User: Which surface does this nanobody cover on its target, an Hpt domain-containing protein from a Pseudomonadota bacterium?

Target: MEVAMALPRSHNVVEVSEATKKRYLKNLAEQILNLRRAMEKSDFATVREICHRVRGSASLFGLRDLGDACRETEEACLENKPEGIVQGFQVIEVIVSRNSGHAEA

Starting nanobody: QVQLVESGGGSVQAGGSLRLSCAASGSTSRLYAMGWFRQAPGKEREGVAALNRLVSSTYYADSVKGRFTVSLDNAKNTVYLQMNSLKPEDTALYYCAATTSFNLGKFKPENIAYWGQGTQVTVSA

Computed backbone of the complex, before any changes:
Amino acid sequence: MEVAMALPRSHNVVEVSEATKKRYLKNLAEQILNLRRAMEKSDFATVREICHRVRGSASLFGLRDLGDACRETEEACLENKPEGIVQGFQVIEVIVSRNSGHAEA
Amino acid sequence: QVQLVESGGGSVQAGGSLRLSCAASGSTSRLYAMGWFRQAPGKEREGVAALNRLVSSTYYADSVKGRFTVSLDNAKNTVYLQMNSLKPEDTALYYCAATTSFNLGKFKPENIAYWGQGTQVTVSA
Repeated sequence: MEVAMALPRSHNVVEVSEATKKRYLKNLAEQILNLRRAMEKSDFATVREICHRVRGSASLFGLRDLGDACRETEEACLENKPEGIVQGFQVIEVIVSRNSGHAEA
Repeated sequence: QVQLVESGGGSVQAGGSLRLSCAASGSTSRLYAMGWFRQAPGKEREGVAALNRLVSSTYYADSVKGRFTVSLDNAKNTVYLQMNSLKPEDTALYYCAATTSFNLGKFKPENIAYWGQGTQVTVSA
């Protein structure tokens, strides 16, 4: 147990947490751009790979709905169900936009 | 624990209108799709209309397209079914349904997580 973690660094812990969150959201935005490019090419193997990665990171940042959307989209890719893949992509885009401050609550 | 409570059923003459409501309560944050099924006597329960709570996508059975409209009030966790130009063949017990999947292609009885009690709609010739 690290005692130093509890000390006057509480404000700095918030700042590091904010910086980490900003980096995550920037990385997430880039992954969604790659996801859109894969969708445009009907490259569902790449769609599945991106969804798998985003699913993992989403849970770490408490974005449960994003994780669920990525899981279902990955499943649709594995089942070769294009309608589910398209719908999953649309849901992912809305969730990401909402968490970046573009969409209302 | 989720509860779905329907209201708004009743009797109308053919050509009339009714509006069904379904209020969801409990742990509703993962109910990604909601909608309506119906069951006429001696028939299988069939999907009528559904919507995804996160995007604008909707589904309608061919028999109701252009006459029925599903909508959502997120603040009240309530889904509505506006039924216009009603026909005798629309007579059925209407069930609210909710699922933890946002994929409307999976809005089928076997994938429904929660059902309402049903509300009767009767359309007279």

Advisor: A helical face, with the target's acidic Asp65, Asp68 and Glu72 beside its nonpolar Val91, Val94 and Ile95. All structures and outcomes here are computed, not measured. Numbering is sequential along each chain, without an antibody scheme. Swaps are always in the binder, and each mutant builds on the running best, replacing it only by improving on it.

User: Binder Val55, in CDR2, rests on target Gln90, Val91 and Val94. Phe102, in CDR3, contacts target Ala69, Glu72, Gly88 and Val91. Is Val55Trp/Phe102His a stronger or weaker candidate?

Advisor: Far weaker, it seems, with no reliable pose predicted. Tryptophan may crowd the helix, or histidine may be too polar.

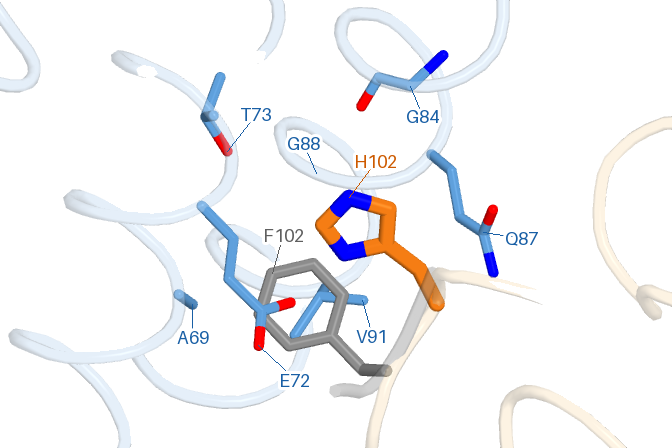
Phe102His near target Ala69, Glu72 and Val91, with the old side chain gray, the new orange and target residues blue. Only one of the repeated predictions is pictured each time, with dashes for its possible hydrogen bonds; the discussion ignores those that don't recur across predictions.

User: Binder Ser101 and the Phe102 backbone both hydrogen-bond to target Glu72. Would Ser101Thr/Phe102Leu be an upgrade?

Advisor: No, a predicted downgrade. Thr101 only grazes Glu72, while Leu102 keeps the backbone bond and trades Gly88 for Asp68. Either loss could matter.

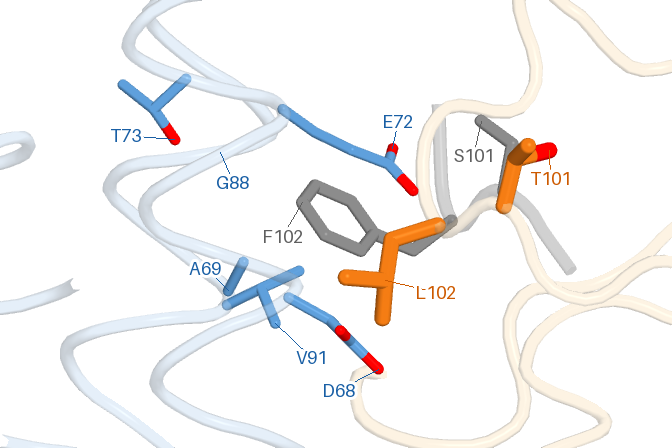
Ser101Thr/Phe102Leu near target Asp68, Glu72 and Gly88.

User: What does Phe102Tyr alone do, with that ring lying against target Ala69 and Gly88?

Advisor: It loosens the modelled interaction. Tyr102 loses both the Gly88 contact and the backbone bond to Glu72, suggesting that the added hydroxyl fits poorly between the helices.

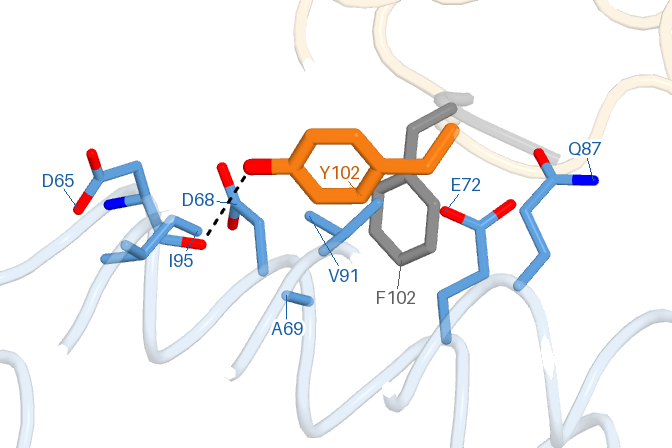
Phe102Tyr near target Ala69, Glu72 and Val91.

User: Binder Asn103 brushes target Glu72, Gly84 and Gln87, while Leu104 leans on Gln87 and bonds to it through its backbone. Does Asn103Thr/Leu104Pro reduce affinity?

Advisor: Yes, predicted affinity falls, and the pose is uncertain. Proline lacks a backbone NH and restricts the loop, though threonine may contribute.

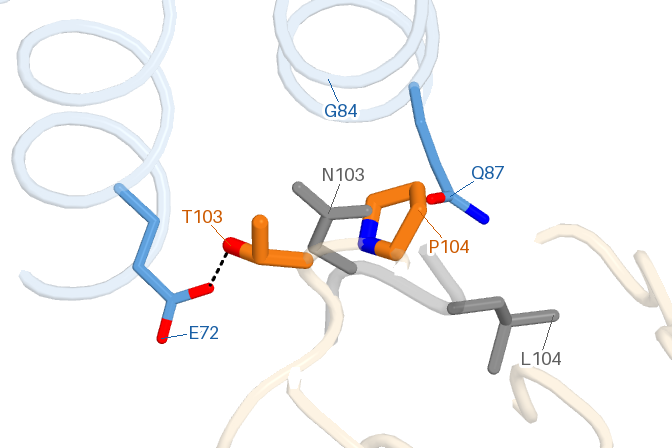
Asn103Thr/Leu104Pro near target Glu72, Gly84 and Gln87.

User: Binder Arg30, in CDR1, salt-bridges target Asp68 near Arg64 and Arg71. Leu54, in CDR2, covers target Val91 and Ile95. Does Arg30Ile/Leu54Asp bind more tightly or loosely?

Advisor: Much more loosely, by prediction, without a dependable pose. Removing a salt bridge and putting charge against nonpolar residues are both plausible costs.

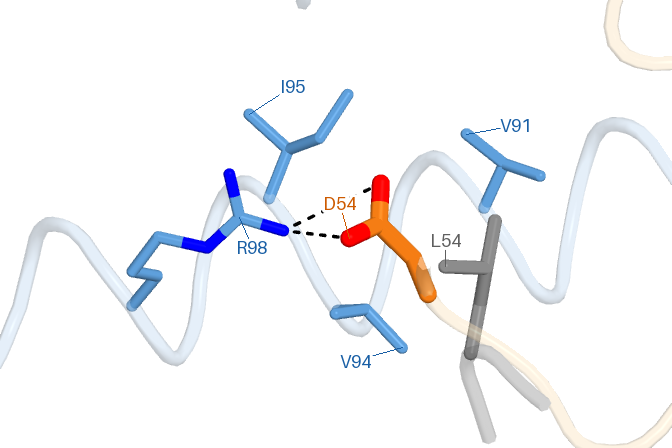
Leu54Asp near target Val91, Val94 and Ile95.

User: Is binding enhanced by Arg30Lys/Leu104Phe, at the binder's contacts with target Asp68 and Gln87?

Advisor: No, it is predicted to diminish. Lysine keeps the charge with different reach and geometry, and phenylalanine adds bulk, but no trustworthy pose emerges to show which matters.

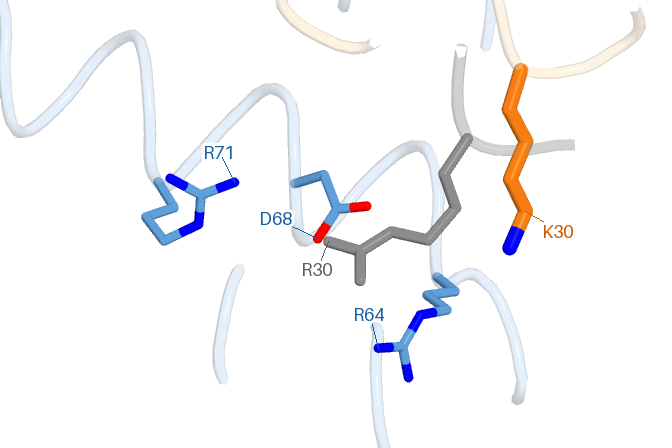
Arg30Lys near target Arg64, Asp68 and Arg71.

User: Is Leu54Val, shortening the side chain on target Val91 and Ile95, a stronger or weaker candidate?

Advisor: Stronger, the prediction says, and it becomes the running best. Val54 touches Val91 and Val94, and its backbone hydrogen-bonds to target Arg98. That bond may outweigh some packing lost in CDR3.

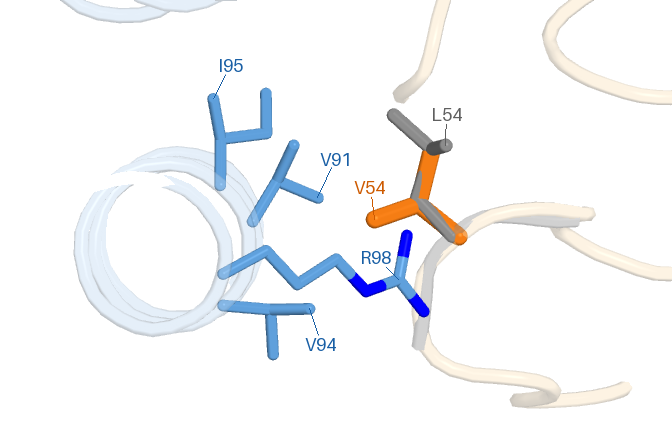
Leu54Val near target Val91, Val94 and Arg98.

User: Suppose Val54Ile goes into that spot beside target Val91 and Val94. An upgrade?

Advisor: More of a wash, as modelled, so Val54 stays. Isoleucine repeats the packing and the Arg98 bond, and its extra carbon apparently adds little.

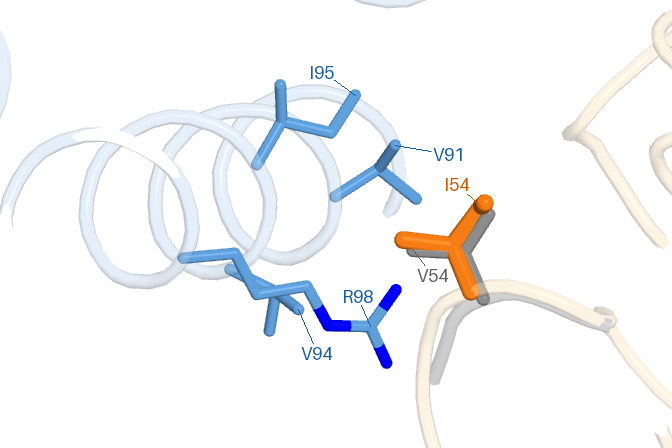
Val54Ile near target Val91, Val94 and Arg98.

User: Binder Thr100 has no lasting target contact, and Leu104's backbone bonds to target Gln87. What does Thr100Asp/Leu104Val do?

Advisor: It weakens the computed interaction. Val104 keeps the bond and Asp100 makes no steady contact, so the contacts leave this unexplained.

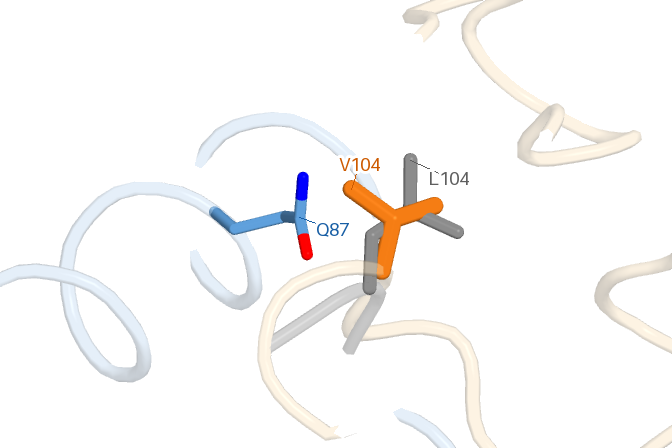
Leu104Val beside target Gln87.

User: Binder Arg30 pairs with target Asp68, and Asn52, in CDR2, skims target Gln87 and Val91. Does Arg30Ser/Asn52Thr reduce affinity?

Advisor: Yes, sharply in the prediction. Ser30 hydrogen-bonds to Asp65 and Thr52 to Gln87, but the binder shifts and its Tyr32 leaves Asp65 and Asp68. The new bonds seem poor compensation for losing hold of Asp68.

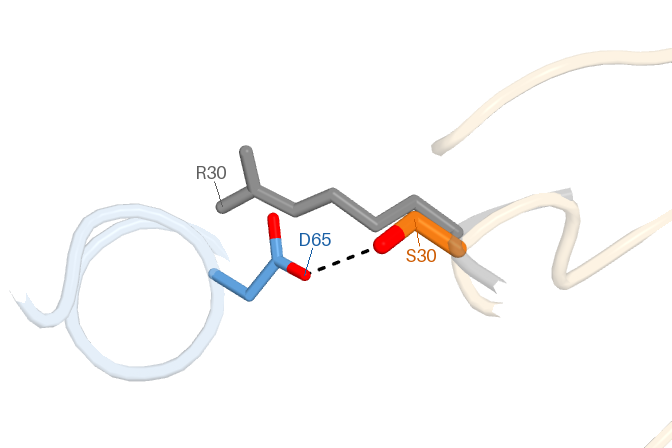
Arg30Ser near target Asp65, with the old binder laid onto the new pose.

User: Binder Tyr32, in CDR1, lies on target Asp65 and Asp68, hydrogen-bonding to the latter, while Asn52 hardly touches the target. Does Tyr32Phe/Asn52Gln bind more tightly or loosely?

Advisor: More tightly, as predicted, and both swaps carry forward. Phe32 gives up the hydrogen bond but extends to Ala69, Val91 and Ile95, and binder Phe102 gains packing on Glu72, Gln87 and Gly88. Gln52 merely grazes Val91. Better burial of the ring is plausible, though neither swap is tested alone.

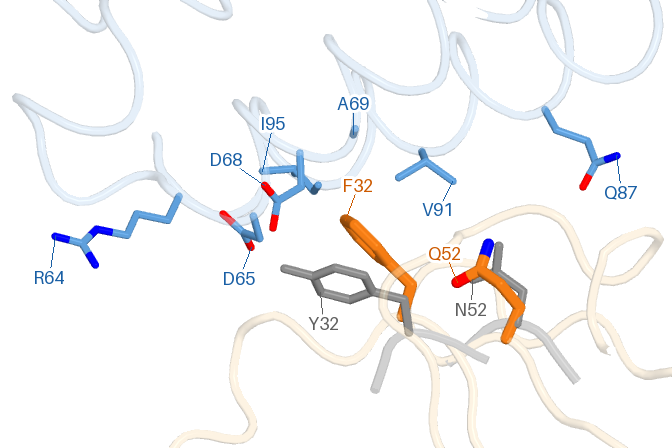
Tyr32Phe/Asn52Gln near target Asp68, Ala69, Val91 and Ile95.

User: Binder Phe102 now spans target Ala69, Glu72, Gln87, Gly88 and Val91, while Leu104 just brushes Gln87. Is binding enhanced by Phe102Trp/Leu104Met?

Advisor: No, predicted binding is greatly diminished, with no convincing pose. Tryptophan may be too large here, although methionine's share is unknown.

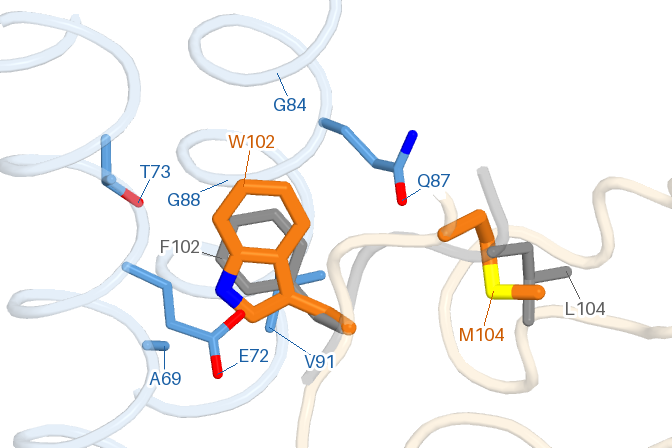
Phe102Trp/Leu104Met near target Glu72, Gln87 and Gly88.

User: Binder Val54 meets target Val91, Val94 and Arg98, whereas Ile112, in CDR3, has no steady contact. Is Val54Leu/Ile112Val a stronger or weaker candidate?

Advisor: Stronger, it seems from the prediction, making this the running best. Leu54 lies on Val94 and Ile95 without the Arg98 bond, binder Arg30 gains contact with Asp65, and Val112 stays off the target. Valine wins at position 54 earlier, so the preference may depend on the surrounding swaps, or Val112 may help indirectly.

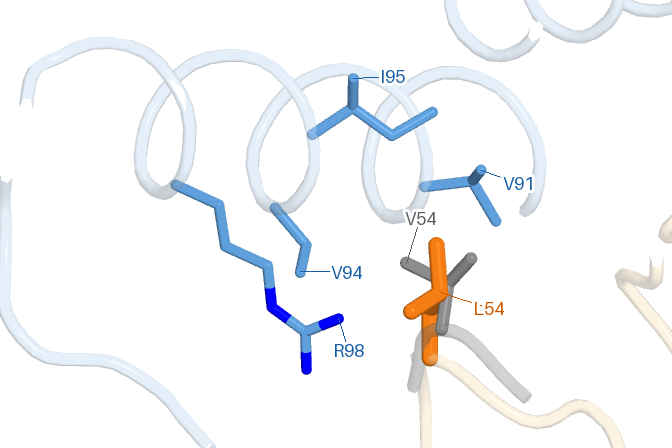
Val54Leu near target Val94, Ile95 and Arg98.

User: Binder Ala33, in CDR1, has no stable target contact. Would Ala33Ile be an upgrade?

Advisor: No, a computed downgrade. Ile33 also stays off the target, but neighboring Phe32 loses Asp68 and Ala69. The bulk probably displaces that ring, at a cost that a new salt bridge from Arg30 to Asp65 fails to cover.

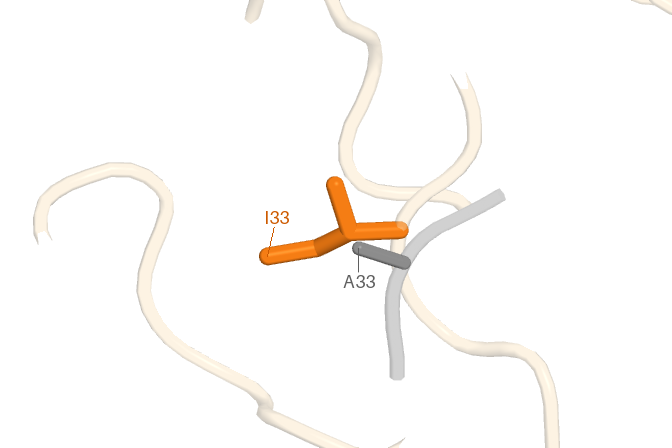
Ala33Ile, with no target residue close enough to draw.

User: Binder Ser29 skims target Asp65, and Arg30 rests on Arg64 and Asp65 while pairing with Asp68. What does Ser29Asn/Arg30Leu do?

Advisor: It loosens the predicted interaction. Asn29 still only skims Asp65. Leu30 keeps the packing but cannot form the salt bridge, the likeliest cost.

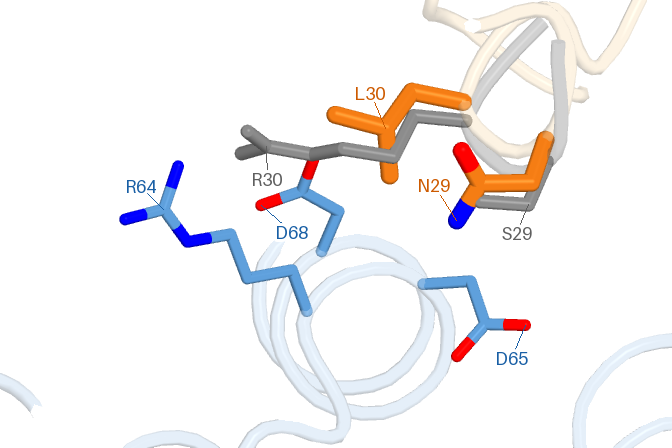
Ser29Asn/Arg30Leu near target Arg64, Asp65 and Asp68.

User: Binder Phe32 reaches from target Asp65 across to Ile95, and Val55 sits on target Gln90 and Val91. Does Phe32Lys/Val55Tyr reduce affinity?

Advisor: Yes, a steep drop is predicted. Lys32 salt-bridges Asp65 but abandons the ring's packing, Tyr55 finds no steady contact, and Arg30 loses its Asp68 bridge. Charge pairing seems unable to replace that nonpolar coverage.

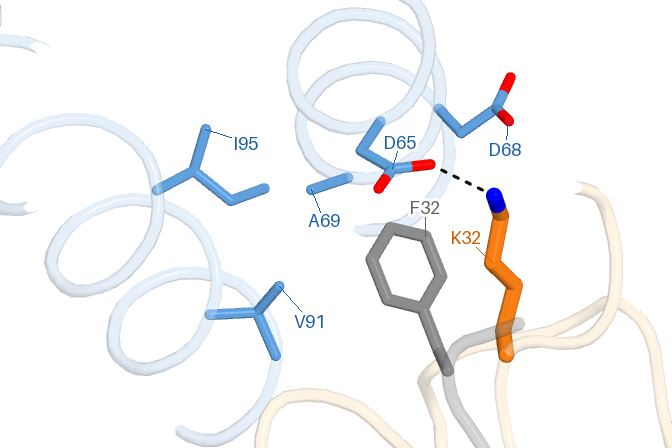
Phe32Lys near target Asp65, Ala69 and Ile95.

User: With Phe32 spanning both helices and Leu104 grazing target Gln87, does Phe32Leu/Leu104Phe bind more tightly or loosely?

Advisor: Far more loosely, as modelled. Leu32 retains only Ala69, Phe104 has no lasting contact, and Phe102's backbone bond to Glu72 disappears, though binder Lys106 gains salt bridges to Glu72 and Glu75. Leucine may be too small to replace the ring.

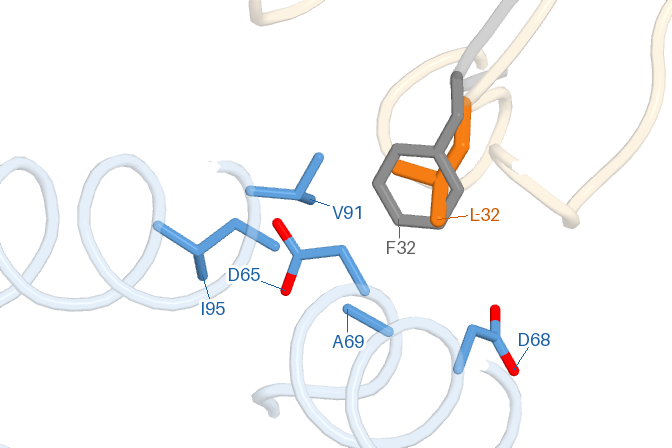
Phe32Leu near target Asp68, Ala69 and Val91.

User: Binder Gln52 only brushes target Val91. Is binding enhanced by Gln52Trp?

Advisor: No, it is heavily diminished in the prediction. Trp52 presses on Gln87 and the pose shifts. Binder Leu104 gains contacts, but Phe32 loses Asp68 and Ala69, suggesting that the large ring levers the binder out of place.

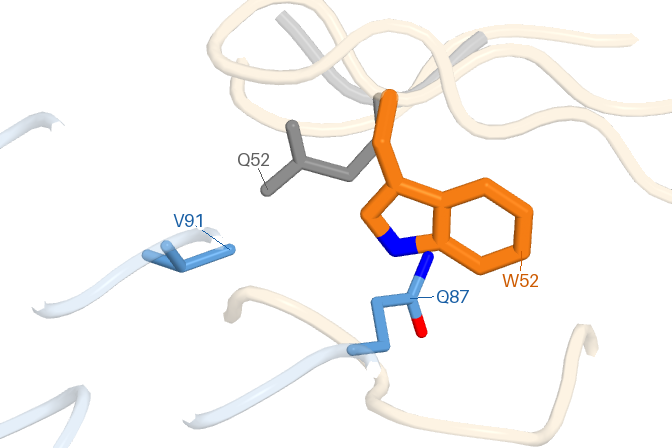
Gln52Trp near target Gln87 and Val91.

User: Binder Leu54 covers target Val94 and Ile95, and Phe102 sits against Ala69, Gly88 and Val91. Is Leu54Asp/Phe102Thr a stronger or weaker candidate?

Advisor: Much weaker, it seems, with no credible pose predicted. Both swaps put small polar groups against largely nonpolar surface, and either could be responsible.

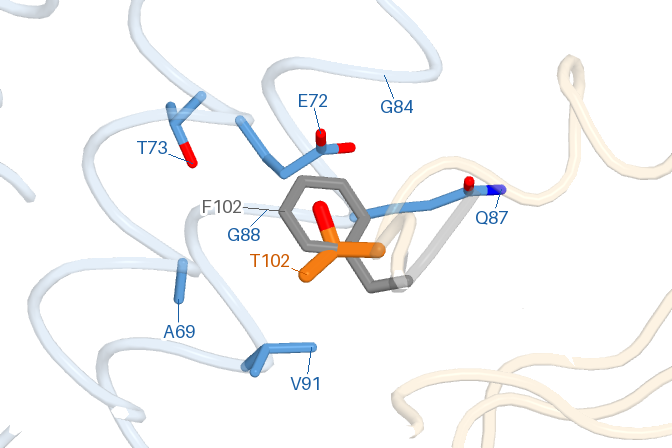
Phe102Thr near target Ala69, Gly88 and Val91.

User: Which design comes out best overall?

Advisor: The one carrying Tyr32Phe/Asn52Gln/Ile112Val, with position 54 back at leucine. It is predicted to bind far better than the start, through a confidently modelled interface.

Final nanobody: QVQLVESGGGSVQAGGSLRLSCAASGSTSRLFAMGWFRQAPGKEREGVAALQRLVSSTYYADSVKGRFTVSLDNAKNTVYLQMNSLKPEDTALYYCAATTSFNLGKFKPENVAYWGQGTQVTVSA

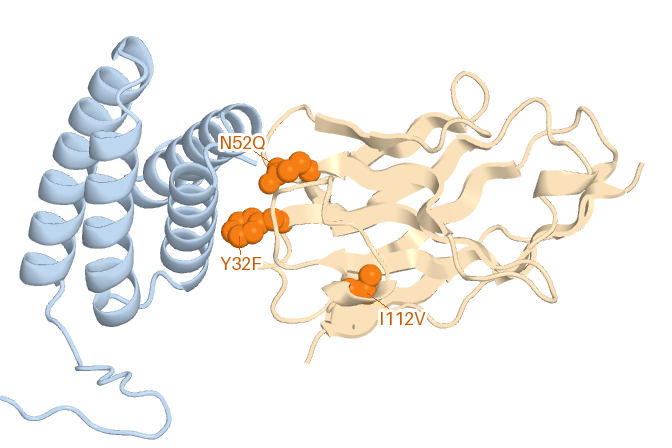
The final complex, target pale blue and binder pale orange, with side chains that differ from the start as orange spheres.

User: What does this target want from a binder?

Advisor: The predictions favor phenylalanines at binder positions 32 and 102, lying across target Ala69, Val91 and their neighbors. They favor an aliphatic side chain at 54 and the original valine at 55, covering target Val91, Val94 and Ile95.

Around that core, they favor Arg30 pairing with target Asp68, and Ser101 and the backbones of 102 and 103 hydrogen-bonding to target Glu72. Binder Ser57 adds a bond to target Gln87.

They disfavor tyrosine at 102 and extra bulk at 33 or 52, each tested alone. Mutants that put charge at 32 or 54, put large rings at 55, or replace Arg30 or Leu104 also fare worse, but those swaps come in pairs, so their individual costs remain uncertain.